Q: A loop proline, flanked by a lysine and a glycine, marks this site on a bacterial demethylmenaquinone methyltransferase. What does such a surface want from an 88-residue minibinder?

Target: MPVSEIAGTGETPVPPKRPTQASHPSVPPKRLPKTSPGFTISGMSDTHTPGGPTPAGAPADFELIPTRLGYDRWAAIYDDEDNPLVELEFGPFGELLGDVRGLQVLDVGCGTGRHALRAASLGACVTGVDFSSEMLRRAQAKPGGGDVRWVSHDLETPLPFDSHAFHRVTSALVIDHIGNLAAYMAEMRRVCRPDGFVLLSVLHPAMMLRGVRARFTDPATGRQVRPDSHPHQISDYIMGAVRGGLRVDWMSEHTIDRAMAARSERAARYEGWPVLLMLRLRP

Starting binder: SDDDAAADEAAIQAFIKKVMRRVRKIARKNGVKKMSPKLEARIRRRVREYALIHNYSAKKSAAKKKKLYKAIIKYFRKRAKKLKKENQ

Structure prediction before any mutation:
Amino acid sequence: MPVSEIAGTGETPVPPKRPTQASHPSVPPKRLPKTSPGFTISGMSDTHTPGGPTPAGAPADFELIPTRLGYDRWAAIYDDEDNPLVELEFGPFGELLGDVRGLQVLDVGCGTGRHALRAASLGACVTGVDFSSEMLRRAQAKPGGGDVRWVSHDLETPLPFDSHAFHRVTSALVIDHIGNLAAYMAEMRRVCRPDGFVLLSVLHPAMMLRGVRARFTDPATGRQVRPDSHPHQISDYIMGAVRGGLRVDWMSEHTIDRAMAARSERAARYEGWPVLLMLRLRP
Amino acid sequence: SDDDAAADEAAIQAFIKKVMRRVRKIARKNGVKKMSPKLEARIRRRVREYALIHNYSAKKSAAKKKKLYKAIIKYFRKRAKKLKKENQ
Repeated sequence: MPVSEIAGTGETPVPPKRPTQASHPSVPPKRLPKTSPGFTISGMSDTHTPGGPTPAGAPADFELIPTRLGYDRWAAIYDDEDNPLVELEFGPFGELLGDVRGLQVLDVGCGTGRHALRAASLGACVTGVDFSSEMLRRAQAKPGGGDVRWVSHDLETPLPFDSHAFHRVTSALVIDHIGNLAAYMAEMRRVCRPDGFVLLSVLHPAMMLRGVRARFTDPATGRQVRPDSHPHQISDYIMGAVRGGLRVDWMSEHTIDRAMAARSERAARYEGWPVLLMLRLRP
Repeated sequence: SDDDAAADEAAIQAFIKKVMRRVRKIARKNGVKKMSPKLEARIRRRVREYALIHNYSAKKSAAKKKKLYKAIIKYFRKRAKKLKKENQ
């Protein structure tokens, strides 16, 4: 039964010409608003790119730090920041994830728990794994946090779970911090059931070309802090999945539309730009 | 983009208003007579986030709505002493 349901969908590639040819998804916006102080996307910010303003509201310099240390410091203010990328991502991610009632769900890089907590509220048996103990402590404190198994683990090492343990494996707004994409994809495949899928979201590579990177203002020092990240391109994500033994079942790009731009000055800087990439992958 | 989406948004806004009334009481009992506009906006965003995480909708049963309300209020009671620091 699962094979017959997959046959009509898993083999239809997204036409490669659409992301670059279509004037809507890949066309740069008419102009960029200058007033946004920086687009914070799980710590992403705009830097000195053509057409973009100088980073606003930051001290004259910034601090580049290892990803783990950066997220441990960020945990204190993470949920308090207005984050248009997180807002844009949440609905479509849930729609692609689908019905999870009674399923085993693993959220890889769960942070402060938005997807893990949602899956648990929908009746899933949820495990959330993250390398930041401070993120996990905050996730556990949230409404419903007692309903999820929270695990501290380095995401760039083999996951501490049995093969084929999960019907759904999610990793939202994390993979741009992962250096070895193929190894990361292979571990997500390993823990995923053969009849399950992996669902990813990530800052769109077009934002990397604009110099947008994860960053935050450290409340203790007032300085801009950048956790380390990798400027992966779409092809790196796709070939990482292929080398990791996964097949692309679905891919989508999401833009800041006029309605979101009107609600957030931070989002307005990127109106019309693809800011989010989503991938659904099958073993 | 239909009547269900508009009804859900209206329900979420009403829920936020109800939660915010109780959070203001919690704040006063813990030495914060008036929360700043920035703190109020931050808490509203957090309450909206929790409503979305827990699939709040116009159609959700009264029992489930009440259970979520109590869970959110419990969360803010545990954080009550932090509200004074956050208000600065």

A: Mutating the binder offers clues. The structures and the effects on binding are all computed, not measured, and may be mistaken.

Q: What happens with leucine in place of Tyr50 and tryptophan in place of Leu83?

A: Tyr50, in helix 2, rests against target Lys142 and Pro143, while Leu83, in helix 3, has no steady contact. Predicted binding is improved, and this mutant becomes the working design. Leu50 keeps only Pro143, and Trp83 has no consistent partner here. Binder Arg42 gains a salt bridge to target Asp80, and binder His54 moves its packing from target Ser121 to Pro143. The smaller leucine may let the helix settle, but neither mutation can be credited alone.

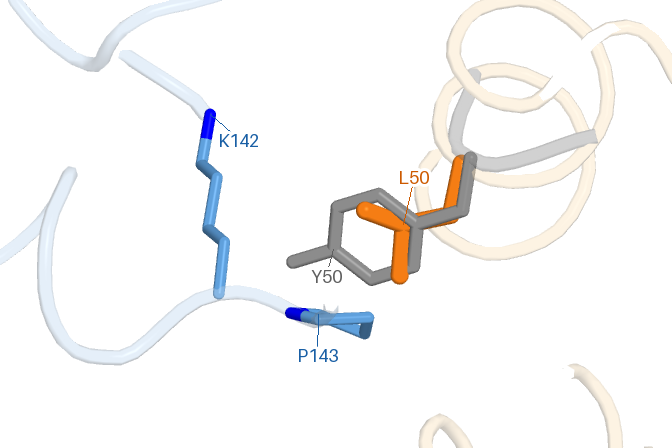
Leucine (orange) in place of Tyr50 (gray), with target Lys142 and Pro143 (blue). Dashes in these pictures mark polar contacts in a single prediction; some don't hold up in repeat predictions, and the text doesn't count them.

Q: And tyrosine in place of Arg46, with tryptophan in place of Ala71?

A: Arg46, in helix 2, touches target Asp79 and forms a salt bridge with Asp80. Ala71, in helix 3, meets target Pro143. This mutant is predicted to bind far worse. Tyr46 contacts target Asp79 and Lys142, and Trp71 covers Pro143 and Gly144. The lost charge pair or the added bulk could be responsible.

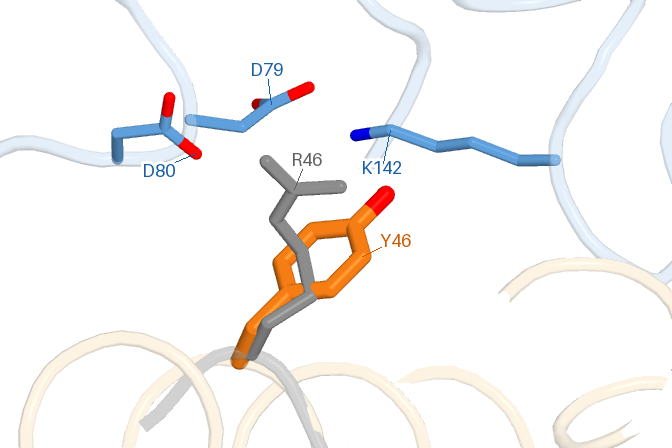
Tyrosine in place of Arg46, with target Asp79, Asp80 and Lys142.

Q: What about glutamine in place of Arg45 and valine in place of Leu52?

A: Both sit in helix 2, where Arg45 hydrogen-bonds to the backbone of target Asp80 and Leu52 grazes target Phe90. Predicted binding is greatly reduced, and the binder cannot be placed reliably. The shorter side chains may fail to reach those partners.

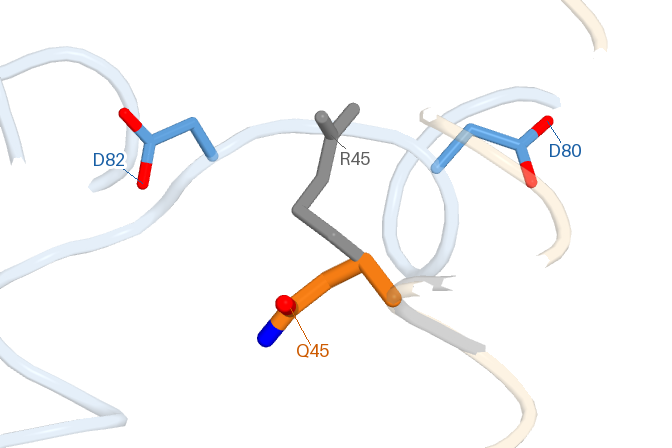
Glutamine in place of Arg45, overlaid on the working design's pose, with target Asp80 and Asp82.

Q: Leucine in place of Arg46, together with arginine in place of Leu50?

A: Arg46 pairs with target Asp80, and Leu50 leans on target Pro143. The combination is predicted to be very damaging. No dependable pose emerges, perhaps because it removes a charge beside an acidic loop while adding one near target Lys142.

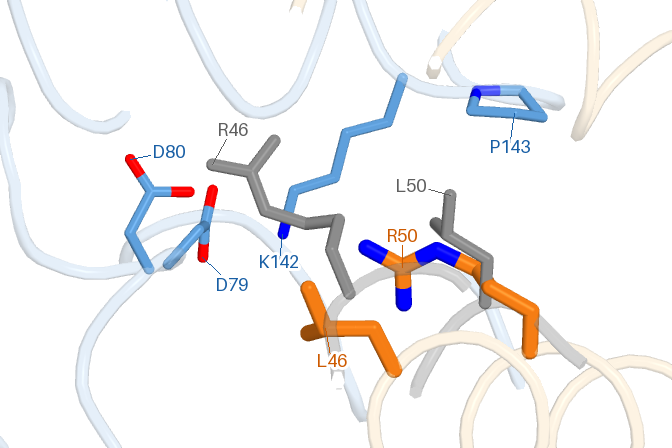
Arginine in place of Leu50 and leucine in place of Arg46, with target Asp79, Asp80, Lys142 and Pro143.

Q: What does glutamine in place of Asn55 do?

A: Asn55, in the loop after helix 2, hydrogen-bonds to target Ser121 and touches Leu122. The mutation is predicted to be advantageous and joins the working design. Gln55 keeps both contacts, but the pose shifts: binder Glu49 forms a salt bridge with target Lys142, binder Leu50 reaches that lysine too, and binder Lys82 leaves the like charge of target Arg138. Glutamine carries the same amide one carbon farther out, which may allow a better overall fit.

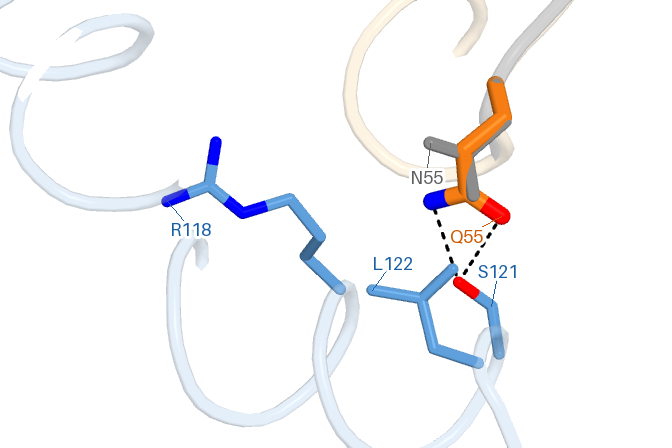
Glutamine in place of Asn55, the earlier binder overlaid on the new pose, with target Arg118, Ser121 and Leu122.

Q: And arginine in place of Ala41?

A: Ala41, in helix 2, has no steady target partner. Predicted binding is essentially unchanged, so alanine stays. Although the pose shifts, arginine finds no partner either, which probably explains the result.

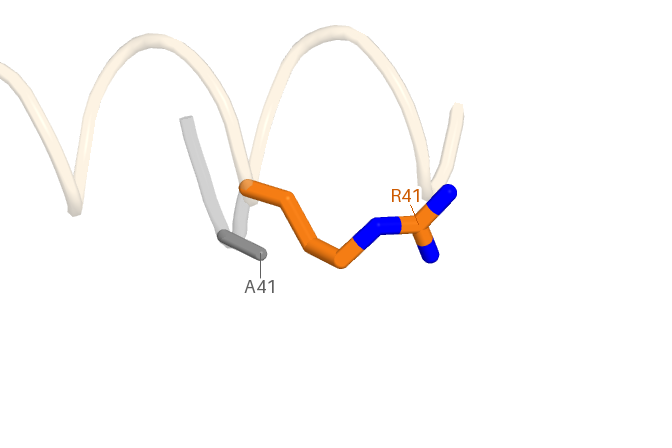
Arginine in place of Ala41, with no target residue close enough to show.

Q: How about valine in place of Gln55?

A: Gln55 holds target Ser121 and Leu122. Predicted binding is much weaker, with no trustworthy pose. Asparagine and glutamine both offer an amide, whereas valine's branched side chain cannot hydrogen-bond and may also strain the loop.

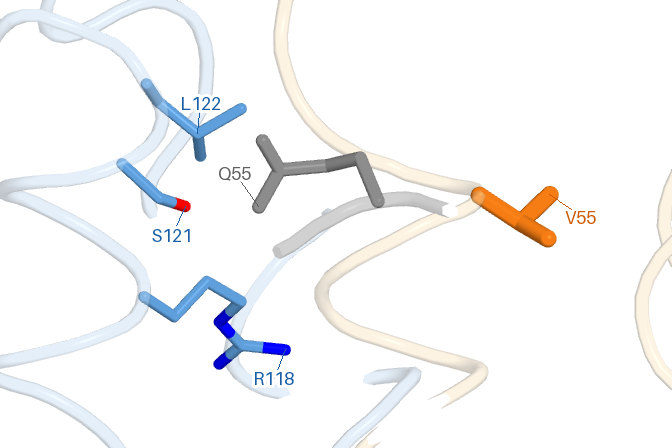
Valine in place of Gln55, with target Arg118, Ser121 and Leu122.

Q: Methionine in place of Lys60, plus aspartate in place of Glu86?

A: Lys60, in a loop, makes no lasting contact, while Glu86, in helix 3, forms a salt bridge with target Arg73. The pair is predicted to be tolerated but is not kept. Met60 stays free, and in the shifted pose Asp86 nears the like charge of target Asp80. Binder Glu49 and Leu50 lose target Lys142, though a new hydrogen bond from binder Arg46 to the backbone of target Asp79 may compensate.

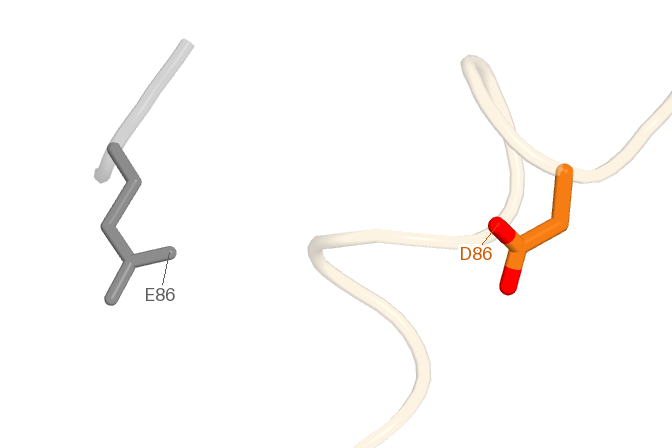
Aspartate in place of Glu86, the earlier binder overlaid on the new pose, with no target residue drawn.

Q: What of proline in place of Lys33 and asparagine in place of Lys82?

A: Neither Lys33, in a loop, nor Lys82, in helix 3, steadily touches the target. Predicted binding is about the same, and the working design stands. The replacements also lack partners. As the pose moves, a salt bridge from binder Arg79 to target Asp80 appears, possibly offsetting the loss of the one from binder Glu49.

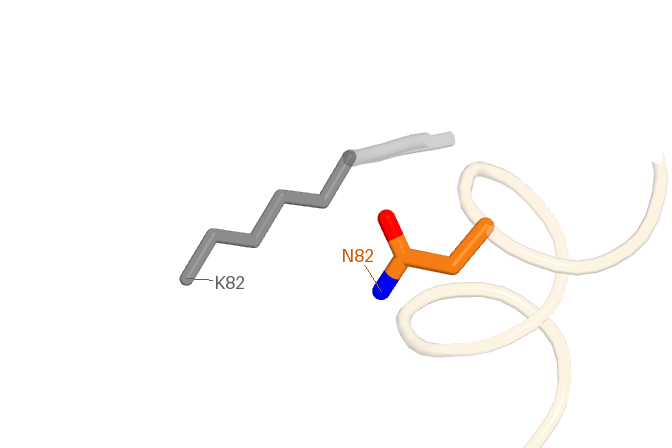
Asparagine in place of Lys82, the earlier binder overlaid on the new pose, with no target residue drawn.

Q: Valine in place of Ala71, with glycine in place of Phe76?

A: These helix 3 residues lie against target Pro143 and Ile77, respectively. The mutant is predicted to bind much worse, and its placement is uncertain. Glycine removes a large nonpolar surface and tends to loosen helices, while valine may crowd the proline.

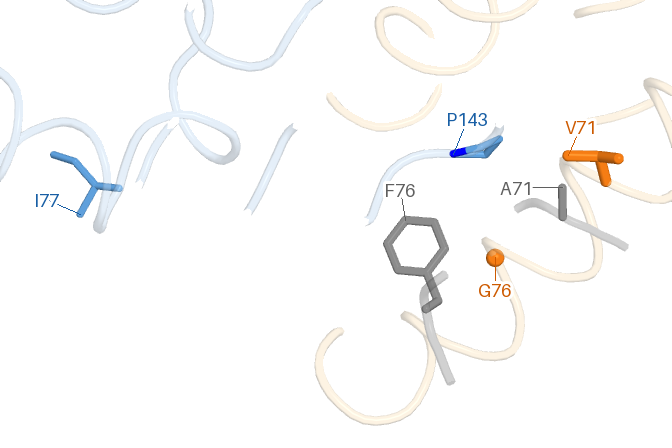
Valine in place of Ala71 and glycine in place of Phe76, with target Ile77 and Pro143.

Q: And tyrosine in place of Ser36, with lysine in place of Arg44?

A: Ser36, in a loop, just brushes target Tyr71, and Arg44, in helix 2, has no regular partner. Predicted binding is effectively unchanged, so neither mutation is adopted. The pose shifts, and binder Glu49 and Leu50 release target Lys142. Neither new residue engages steadily, suggesting peripheral positions.

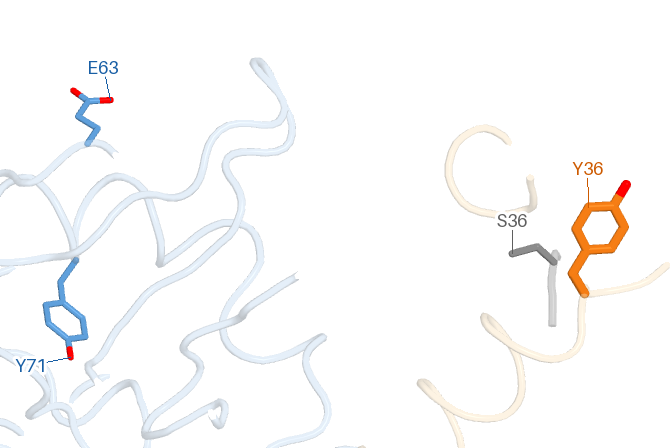
Tyrosine in place of Ser36, with target Glu63 and Tyr71.

Q: Isoleucine in place of Lys38?

A: Lys38, in helix 2, makes no consistent contact. The mutation is predicted to be tolerated, without displacing the working design. The pose moves, but isoleucine also seems to lie outside the interface.

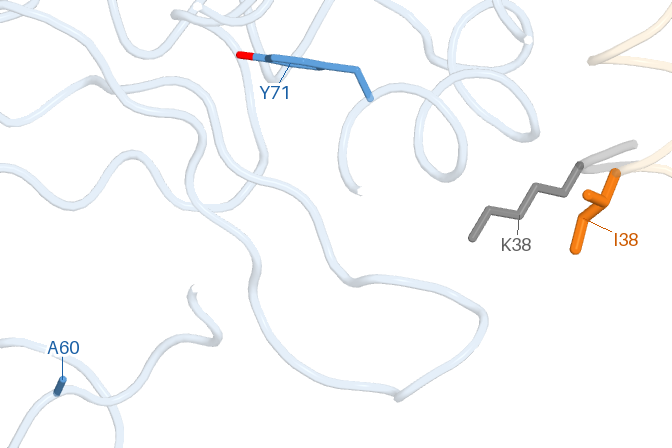
Isoleucine in place of Lys38, with target Ala60 and Tyr71.

Q: What about leucine in place of both Ala27 and Glu49?

A: Ala27, in helix 1, has no steady partner, while Glu49, in helix 2, pairs with target Lys142. Predicted binding is roughly unchanged, and the working design remains. In a shifted pose, Leu27 stays free, Leu49 meets target Asp79, and binder Arg45 rests on target Asp80. The salt bridge appears dispensable, perhaps because packing replaces it.

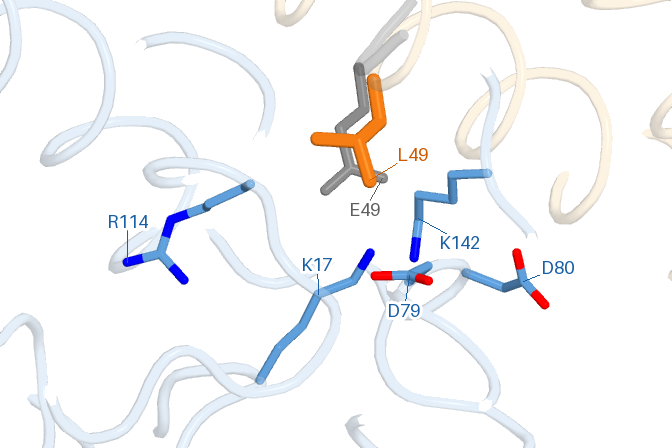
Leucine in place of Glu49, with target Lys17, Asp79, Asp80, Arg114 and Lys142.

Q: Tyrosine in place of Met35 and methionine in place of Val47?

A: Met35, in a loop, lies against target Trp74, whereas Val47, in helix 2, has no stable target contact. The pair is predicted to be severely damaging, leaving no reliable pose. Tyrosine may fit the tryptophan less well than flexible methionine does, or Met47 may disturb the binder's own fold.

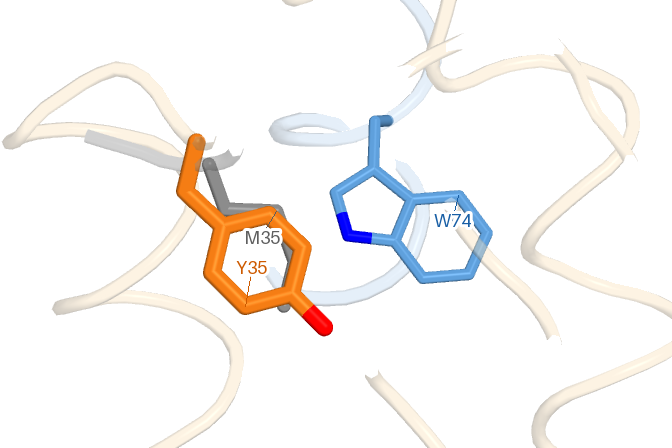
Tyrosine in place of Met35, overlaid on the working design's pose, with target Trp74.

Q: And glutamine in place of Ile53?

A: Ile53, in helix 2, nestles among target Phe90, Arg114, Leu117 and Arg118, and its backbone hydrogen-bonds to Ser121. Predicted binding is far weaker. Gln53 keeps the backbone bond but loses Leu117 and Arg118. The pose shifts, separating binder Gln55 from its bond with target Ser121 and binder Glu49 from target Lys142. A polar amide probably suits this patch of ring and chain carbons poorly.

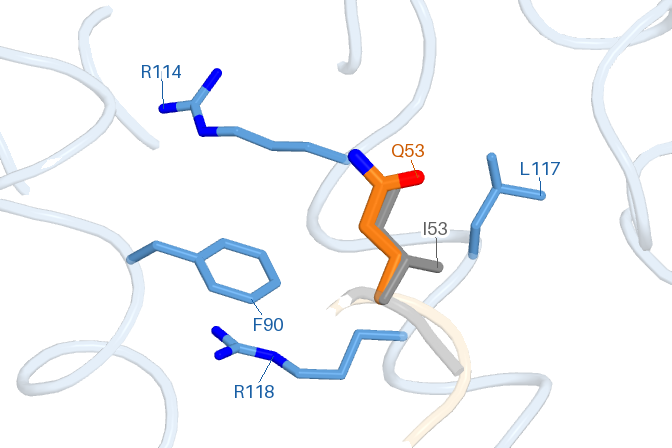
Glutamine in place of Ile53, with target Phe90, Arg114, Leu117 and Arg118.

Q: Which design comes out best overall?

A: The one carrying leucine in place of Tyr50, glutamine in place of Asn55 and tryptophan in place of Leu83. It is predicted to bind better than the start, with a confidently modelled interface in which binder Trp83 now touches target Gly70 and Arg73.

Its sequence: SDDDAAADEAAIQAFIKKVMRRVRKIARKNGVKKMSPKLEARIRRRVRELALIHQYSAKKSAAKKKKLYKAIIKYFRKRAKKWKKENQ

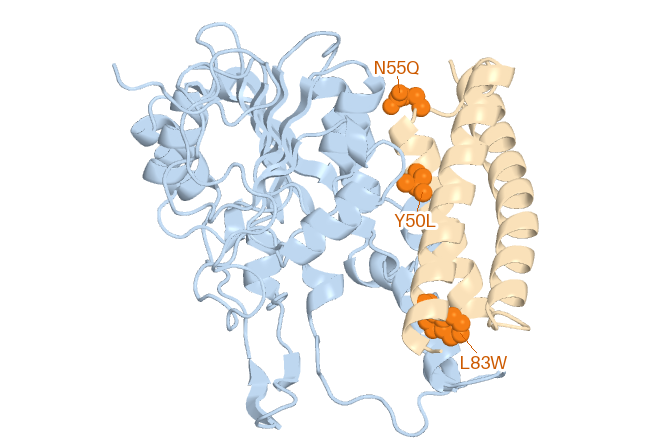
The whole complex, target pale blue and binder pale orange, with side chains that differ from the start as orange spheres.

Q: So what does this target want?

A: The predictions favor a nonpolar side chain at binder position 53, against target Phe90 and Leu117, and an amide at 55, preferably glutamine, for target Ser121. Single mutations support both, and argue against glutamine at 53 or valine at 55.

Paired mutations give less certain advice. They favor keeping binder Arg45 and Arg46 beside the target's acidic loop, binder Leu50 and a small Ala71 against target Pro143, binder Phe76 on target Ile77, and binder Met35 on target Trp74. Removing those arginines, crowding the proline or stripping that nonpolar packing looks risky. Binder positions 27, 33, 36, 38, 41, 44, 60 and 82 appear permissive, and the salt bridges from Glu49 and Glu86 seem optional.